# A nanobody against the endoribonuclease YbeY

The target, YbeY from the Microgenomates group (possibly one domain of the protein): MLKLFINTESRYPVTRSLISTAIENTLEERKMKGDIEVSVSIVGDRKMRELNKKYRNIDDTTDVLSFPLEDPSDARPFVDAPDNVMRLGDIVVSYPQAIEEATEENKLVDQKINELVEHGLLHLLGYHHD

The starting nanobody, numbered sequentially along its chain: QVQLQESGGGLVQPGGSLRLSCAASGFTFNIPYMRWYRQAPGEEREFVAFINWINDQINYADSVKGRFTISRDNGKNTLYLQMNSLKPEDTAVYFCVAFAAGKGPSWGQGTQVTVSS

Modelled complex:
């Protein structure tokens, strides 16, 4: 069962059911089973630049960041917590970057947000794409 | 290692109020990720509330919205839960939990809340 937290502001409207569906489909494609928790946060470029500087040492905005609760470099498996929930971590998406990219690619902003969320989720799962 | 100490539980009549506290110490990470959960007898642990560390947005379980208020004491690493209009179904052990990247969750010992007429 998916437990999804979506954290956004009224100035950053998203379609929560589309995000949930994108995450569920990605988890199914990757054959993930059990109770899974993930958080998605939609932010502006000021907050994204702050996070990128603090945690990636890059003083610039970006479209998506992910913050896993598991350490993929530690080669430990995802370990069930005492409540048997696999907590993957946080996906952070810049709404302004999503609009810019959606415009450049002739996509709806909801489509672009779903792509960025899927990308961030793959990173939480330990899949690294170029 | 993160250490968590909950306090403020007790016995209260329906309609009453309690304020829970969770003091955290021993953080070695930049991301203080803390939440309230509860567990009623014979039930699984249930999410109650948290403050999103990324944008400070507050999340509540639907069952407690409008009755519970979460807050945080900056500088003391203390998370609070003000519980108003308490109902018998709020009876549970309330846990504070902290998550650190790559270390999994650290749970407190819990504090009992009993709402009984």
């Amino acid at each position: 069962m998916l437990k999804l937290f979506i954290n956004t502001e009224s100035r950053y409207p998203v379609t929560r059911s589309l995000i949930s569906t994108a995450i569920e489909n990605t988890l199914e494609e990757r054959k993930m089973k059990g109770d899974i928790e993930v958080s998605v946060s939609i932010v502006g470029d000021r907050k994204m630049r702050e996070l990128n500087k603090k945690y990636r040492n890059i003083d610039d905005t970006t479209d998506v960041l992910s913050f896993p609760l598991e350490d993929p470099s530690d080669a430990r498996p995802f370990v069930d917590a005492p409540d048997n929930v696999m907590r993957l971590g946080d996906i952070v998406v810049s709404y302004p970057q999503a609009i810019e990219e959606a415009t450049e690619e002739n996509k709806l902003v909801d489509q672009k947000i779903n792509e960025l969320v899927e990308h961030g989720l793959l990173h939480l799962l330990g899949y690294h794409h170029d | 290692q993160v250490q968590l100490q909950e306090s403020g539980g007790g016995l209260v009549q329906p309609g009453g109020s309690l304020r829970l506290s969770c003091a955290a110490s021993g953080f070695t990470f930049n991301i203080p990720y803390m939440r309230w959960y509860r567990q009623a007898p014979g039930e699984e642990r249930e999410f109650v509330a948290f403050i999103n560390w990324i944008n400070d947005q507050i999340n509540y379980a639907d069952s407690v919205k409008g009755r519970f208020t979460i807050s945080r004491d900056n500088g003391k690493n203390t998370l609070y839960l003000q519980m108003n209009s308490l109902k018998p179904e709020d009876t549970a052990v309330y846990f504070c939990v902290a998550f650190a990247a790559g270390k999994g969750p650290s749970w407190g010992q819990g504090t009992q809340v009993t709402v009984s007429s």

The site on the target combined a strand surface (F5, N7, E37, S41, D90, V92), a helical flank (K47, L51, Y55) and the stretch from F67 through the loops bearing L69, P82 and R87. The nanobody met it with all three CDRs and some framework residues. Each mutant was compared with the parent sequence, meaning the best design up to that point. Every structure and outcome here was computed, and none was measured.

## Y33S+I54F+N59F

Y33S+I54F+N59F made the modelled interaction much weaker. In the parent, Y33 of CDR1 had rested on target L69 and D90, I54 of CDR2 had fitted against target S41, D90 and V92, and N59 had only grazed the surface. The mutant had no reliable pose, and no single edit could be blamed.

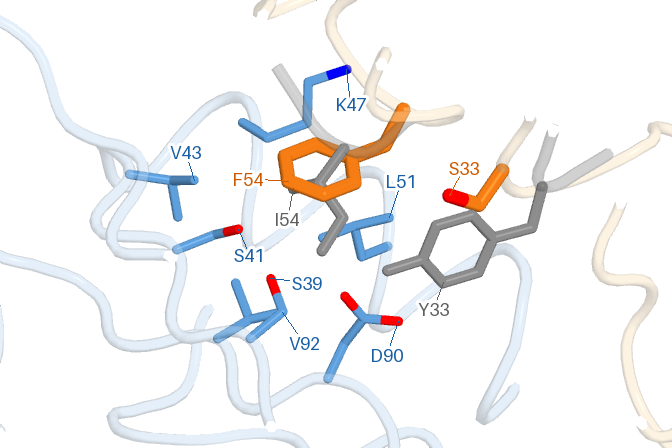
I54F and Y33S, laid onto the parent's pose near target S41, D90 and V92, with old side chains gray, new ones orange and target residues blue. These views use one predicted model apiece and draw its polar contacts as dashes; the text follows the consensus of the predictions, so the two can differ.

## N52A

With N52A, the modelled interaction weakened sharply. This CDR2 asparagine had lain against target N7. Alanine shortened the side chain and removed its amide, and the complex could no longer be placed with confidence.

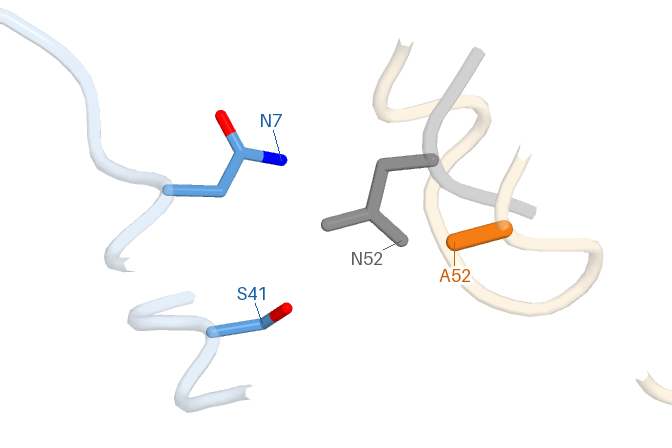
N52A beside target N7 and S41.

## I31L

I31L weakened the modelled interaction. I31 of CDR1 had leaned on target Y55. Leucine is just as hydrophobic but branches farther from the backbone, so shape may have mattered, although the mutant gave no dependable pose to show how.

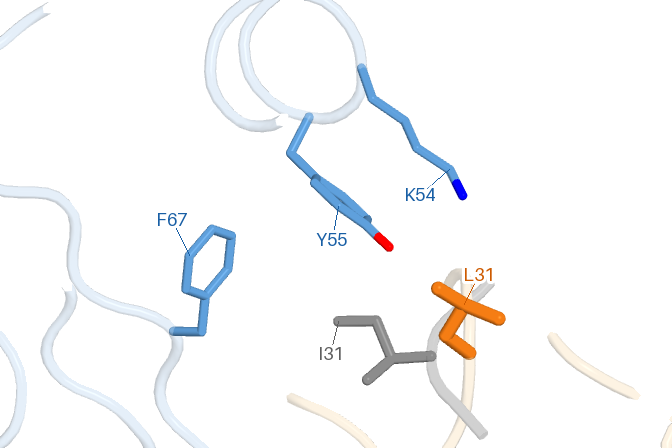
I31L near target K54, Y55 and F67.

## P32I+A101Y+G102L

P32I+A101Y+G102L strengthened the modelled interaction and became the parent sequence. In CDR3, A101 had hardly reached the target, whereas Y101 lay against target F67 and P68. G102 had offered a backbone hydrogen bond to target L69; L102 made one to P68 and added side-chain packing against P68 and D71. Position 32 held no steady contact either way. The larger CDR3 side chains plausibly covered unused surface, but the edits were not tested separately.

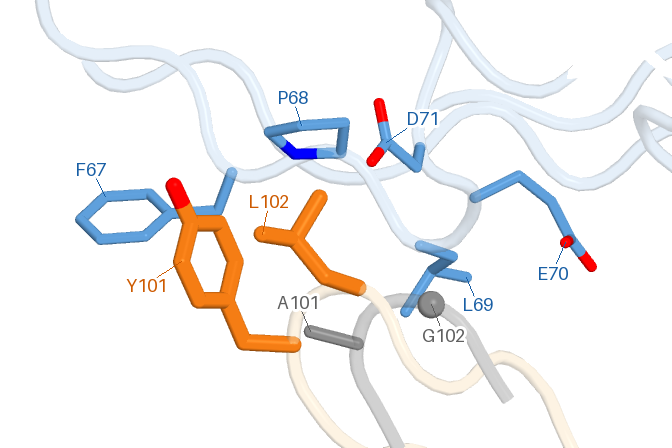
A101Y and G102L along target F67 to D71.

## N52A with the edited CDR3

On this parent, N52A left the modelled interaction far weaker. N52 had been both touching target N7 and hydrogen-bonding to target S41. Alanine could not supply that bond, and no trustworthy pose emerged.

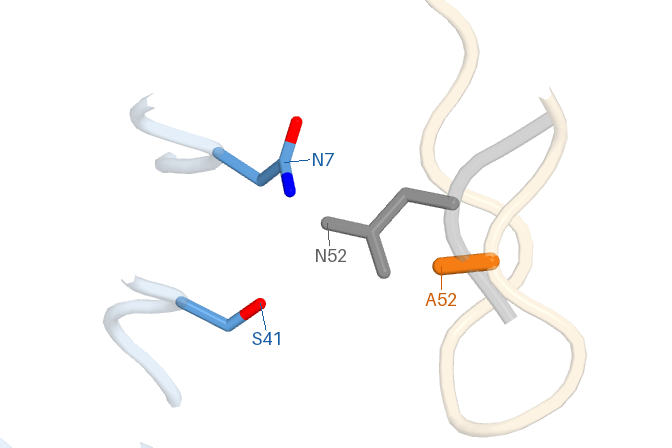
N52A with target N7 and S41.

## L102I

The modelled interaction became weaker with L102I. Isoleucine kept the backbone hydrogen bond to target P68 and the contact with D71, but lost leucine's packing against P68. Branching next to the backbone probably suited this loop less well.

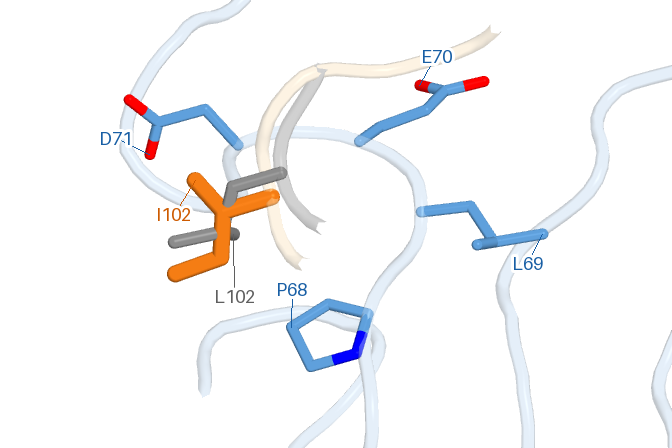
L102I beside target P68 to D71.

## Q57L

Q57L gave a weaker modelled interaction. Q57 of CDR2 had touched target N7 and T8 and hydrogen-bonded to the T8 backbone. Leucine, unable to make that bond, settled on target F5 instead. The pose shifted, and despite some new contacts, framework Y37 lost its hydrogen bond to target E37. The glutamine amide seemed to help keep the nanobody in register.

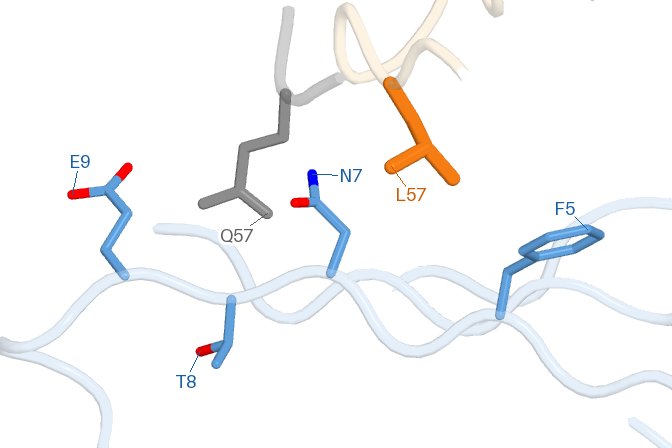
Q57L near target F5, N7, T8 and E9.

## Y33N+F99E+P105E

Together, Y33N+F99E+P105E weakened the modelled interaction. N33 exchanged packing on target L69 for a hydrogen bond to D90. In CDR3, E99 kept phenylalanine's contacts with target L69 and R87, and both new glutamates formed salt bridges with R87. However, E99 sat near target E37, and E105 near target D83. Repulsion from these acids may have offset the new bridges, though the individual effects remained unknown.

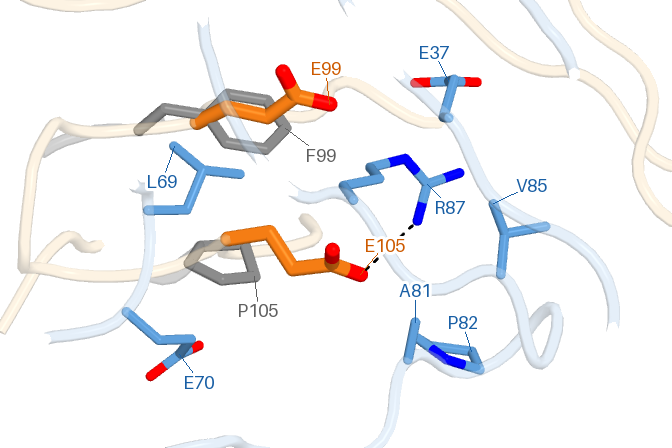
F99E and P105E among target E37, L69, P82 and R87.

## P105S

P105S made the modelled interaction stronger and was carried forward. The CDR3 proline had merely brushed target E70, while serine hydrogen-bonded to the backbone of target D80. A small, neutral polar residue apparently suited this spot, gaining a bond without bringing charge to an acidic loop.

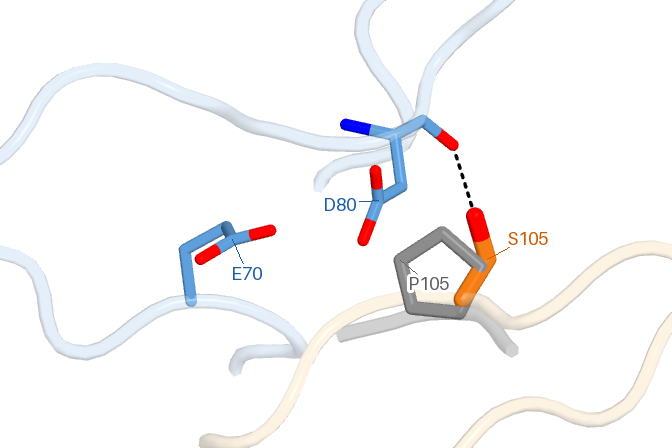
P105S near target E70 and D80.

## F50R+K103E+G104R

A much weaker modelled interaction followed F50R+K103E+G104R. F50 of CDR2 had packed against target F5, and K103 and G104 of CDR3 had both made backbone hydrogen bonds with target L69. The edits replaced an aromatic ring with a charge, reversed another charge and removed a flexible glycine. With no credible pose, their effects could not be separated.

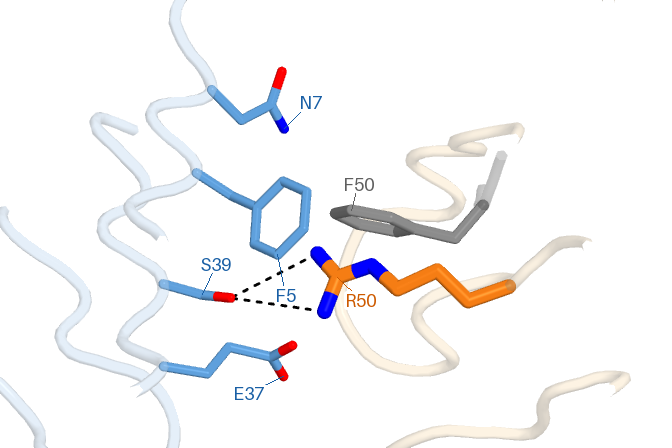
F50R facing target F5, N7, E37 and S39.

## N52A with S105 present

Here N52A weakened the modelled interaction, less severely than before. Alanine still touched target N7, but the hydrogen bond to target S41 was gone, as was the bond from nanobody Q57 to the target's T8 backbone. Asparagine was thus preferred in all three backgrounds, perhaps because it also steadied the surrounding CDR2 loop.

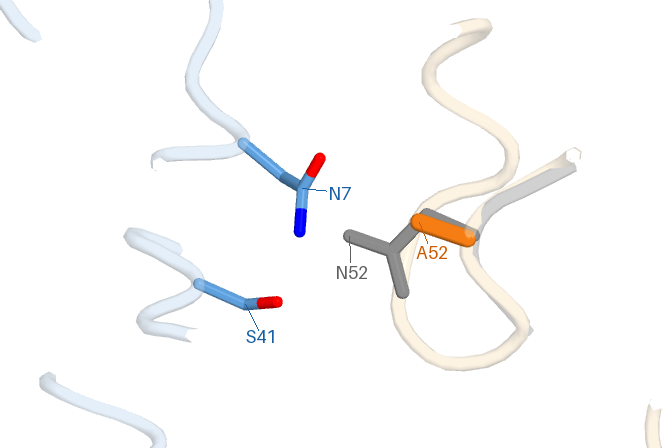
N52A next to target N7 and S41.

## F50L

F50L greatly weakened the modelled interaction. Leucine still reached target F5, but contacts vanished elsewhere: nanobody I31 left target Y55, Y33 left target L69, and W53 lost its hydrogen bond to target D90. The flat phenyl ring probably helped seat the whole binding face, a role that hydrophobicity alone did not fill.

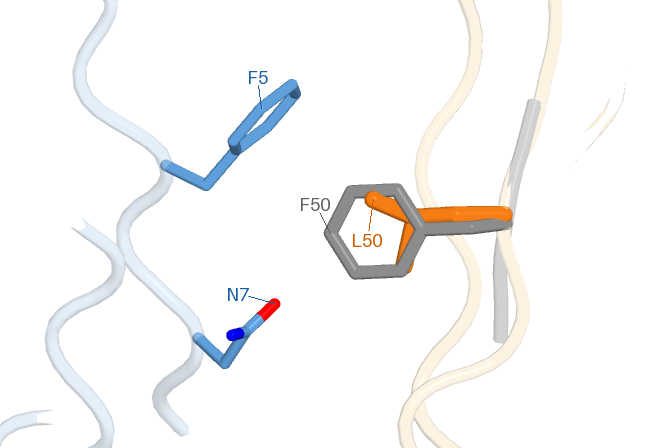
F50L against target F5 and N7.

## W53K

The modelled interaction was far weaker with W53K. The CDR2 tryptophan had nestled among target L51, Y55 and F67 while hydrogen-bonding to D90. Lysine could in principle pair with that aspartate, but it lacks a broad ring to cover the hydrophobic residues. No convincing pose was found.

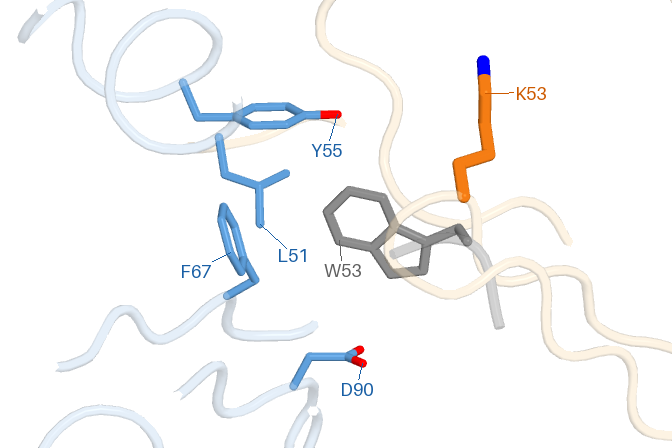
W53K among target L51, Y55, F67 and D90.

## R35K

R35K, too, made the modelled interaction much weaker. R35 of CDR1 had formed a salt bridge with target E37. Lysine preserved the charge, yet the mutant's placement was uncertain, suggesting that arginine's reach and flat guanidinium group mattered as well.

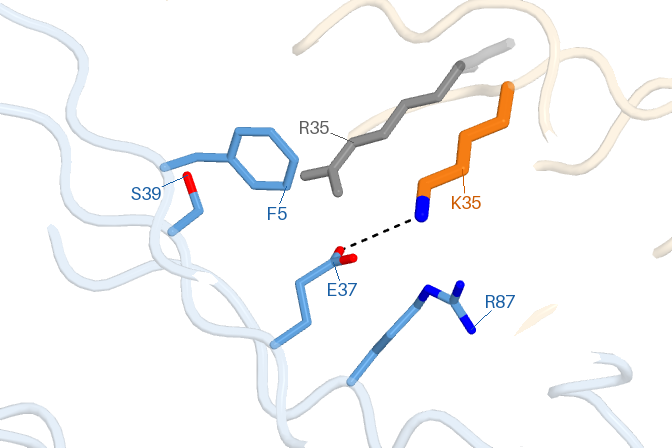
R35K near target F5, E37, S39 and R87.

## G104H

G104H produced a weaker modelled interaction. Histidine hydrogen-bonded to target E70 and D80 and packed against F78 and D80, but glycine's backbone bond to target L69 was lost. The new contacts apparently did not repay that loss, and glycine may have allowed a backbone shape that histidine disfavors.

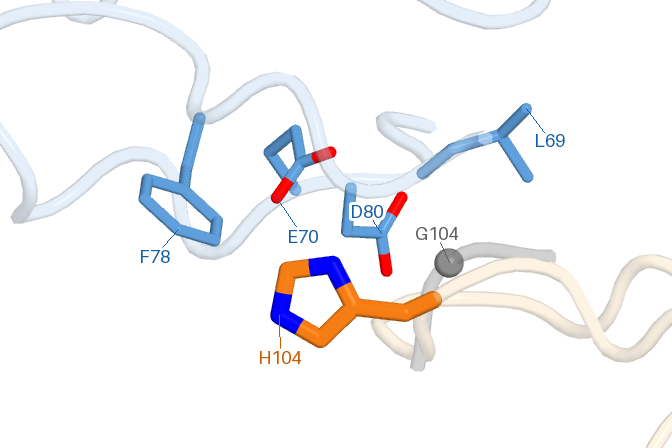
G104H beside target L69, E70, F78 and D80.

## I54S

With I54S, the modelled interaction became much weaker. Isoleucine had filled the space against target S41, D90 and V92. Serine, small and polar, presumably left it underfilled, and the mutant had no reliable pose. The earlier phenylalanine had come with other edits, so it could not establish an upper size limit.

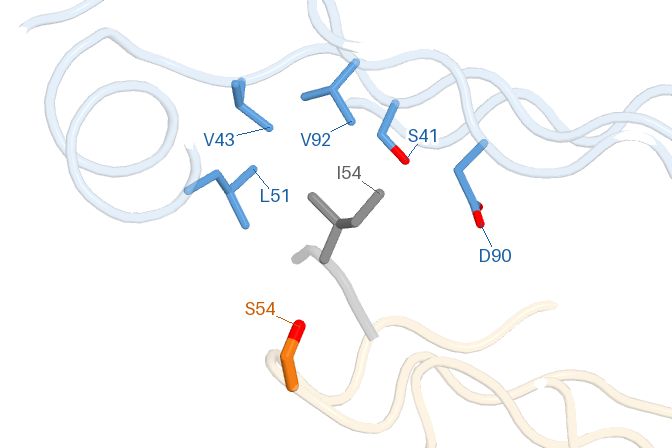
I54S, laid onto the parent's pose near target S41, L51, D90 and V92.

## Y33Q

Y33Q strengthened the modelled interaction and was kept. Tyrosine had packed against target L69 and hydrogen-bonded to D90, whereas glutamine made no steady contact. Meanwhile, nanobody W53 gained packing on target D90, and Y101 reached target Y55 as I31 left it. Removing the ring may have let these neighbors settle, but the contacts did not fully explain the gain.

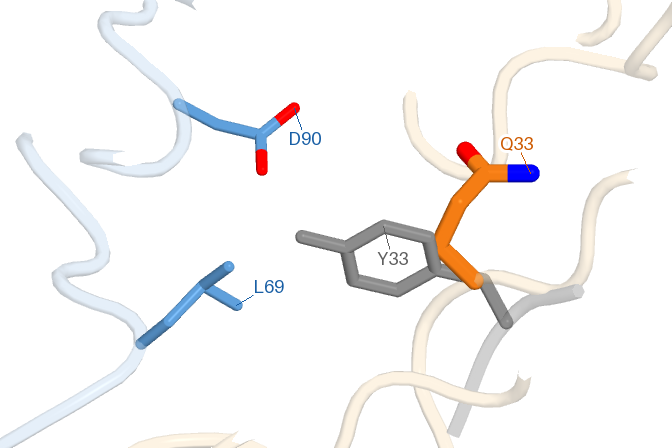
Y33Q near target L69 and D90.

## The resulting design

The best design overall carried P32I+Y33Q+A101Y+G102L+P105S. Its modelled interaction was much stronger than that of the starting nanobody, and its interface was predicted with confidence.

Its sequence: QVQLQESGGGLVQPGGSLRLSCAASGFTFNIIQMRWYRQAPGEEREFVAFINWINDQINYADSVKGRFTISRDNGKNTLYLQMNSLKPEDTAVYFCVAFAYLKGSSWGQGTQVTVSS

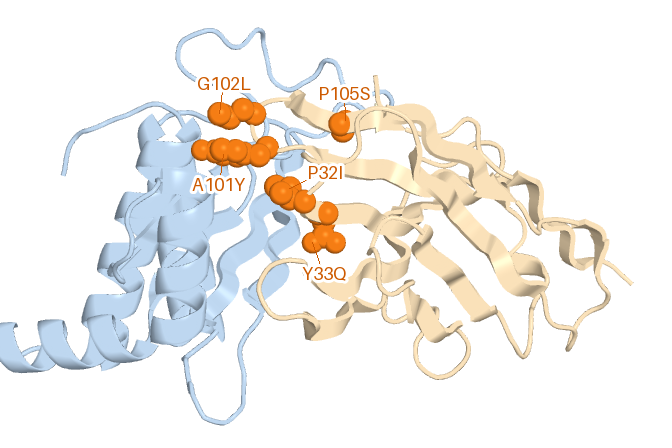
The final complex, with the target pale blue, the nanobody pale orange and side chains that differ from the start as orange spheres.

## What this target wants from a binder

The predictions favored an interface built around CDR2: phenylalanine at 50 against target F5, tryptophan at 53 among target L51, Y55 and F67, and a substantial hydrophobic side chain at 54 beside target V92. Amides at 52 and 57 suited the polar patch of target N7, T8 and S41, and arginine at 35 suited target E37.

In CDR3, they favored leucine over isoleucine at 102, glycine at 104 for backbone pairing with target L69, and serine at 105. Tyrosine at 101 covered target F67 and P68, though it was never tested alone. In CDR1, glutamine was preferred to tyrosine at 33 despite touching less.

The predictions argued against shrinking the CDR2 anchors, trading backbone hydrogen bonds for side-chain contacts and, more tentatively, placing acids near target E37 and D83. Even conservative swaps at nanobody positions 31, 35, 50 and 102 weakened the modelled interaction, so the site appeared to select for shape as well as chemistry.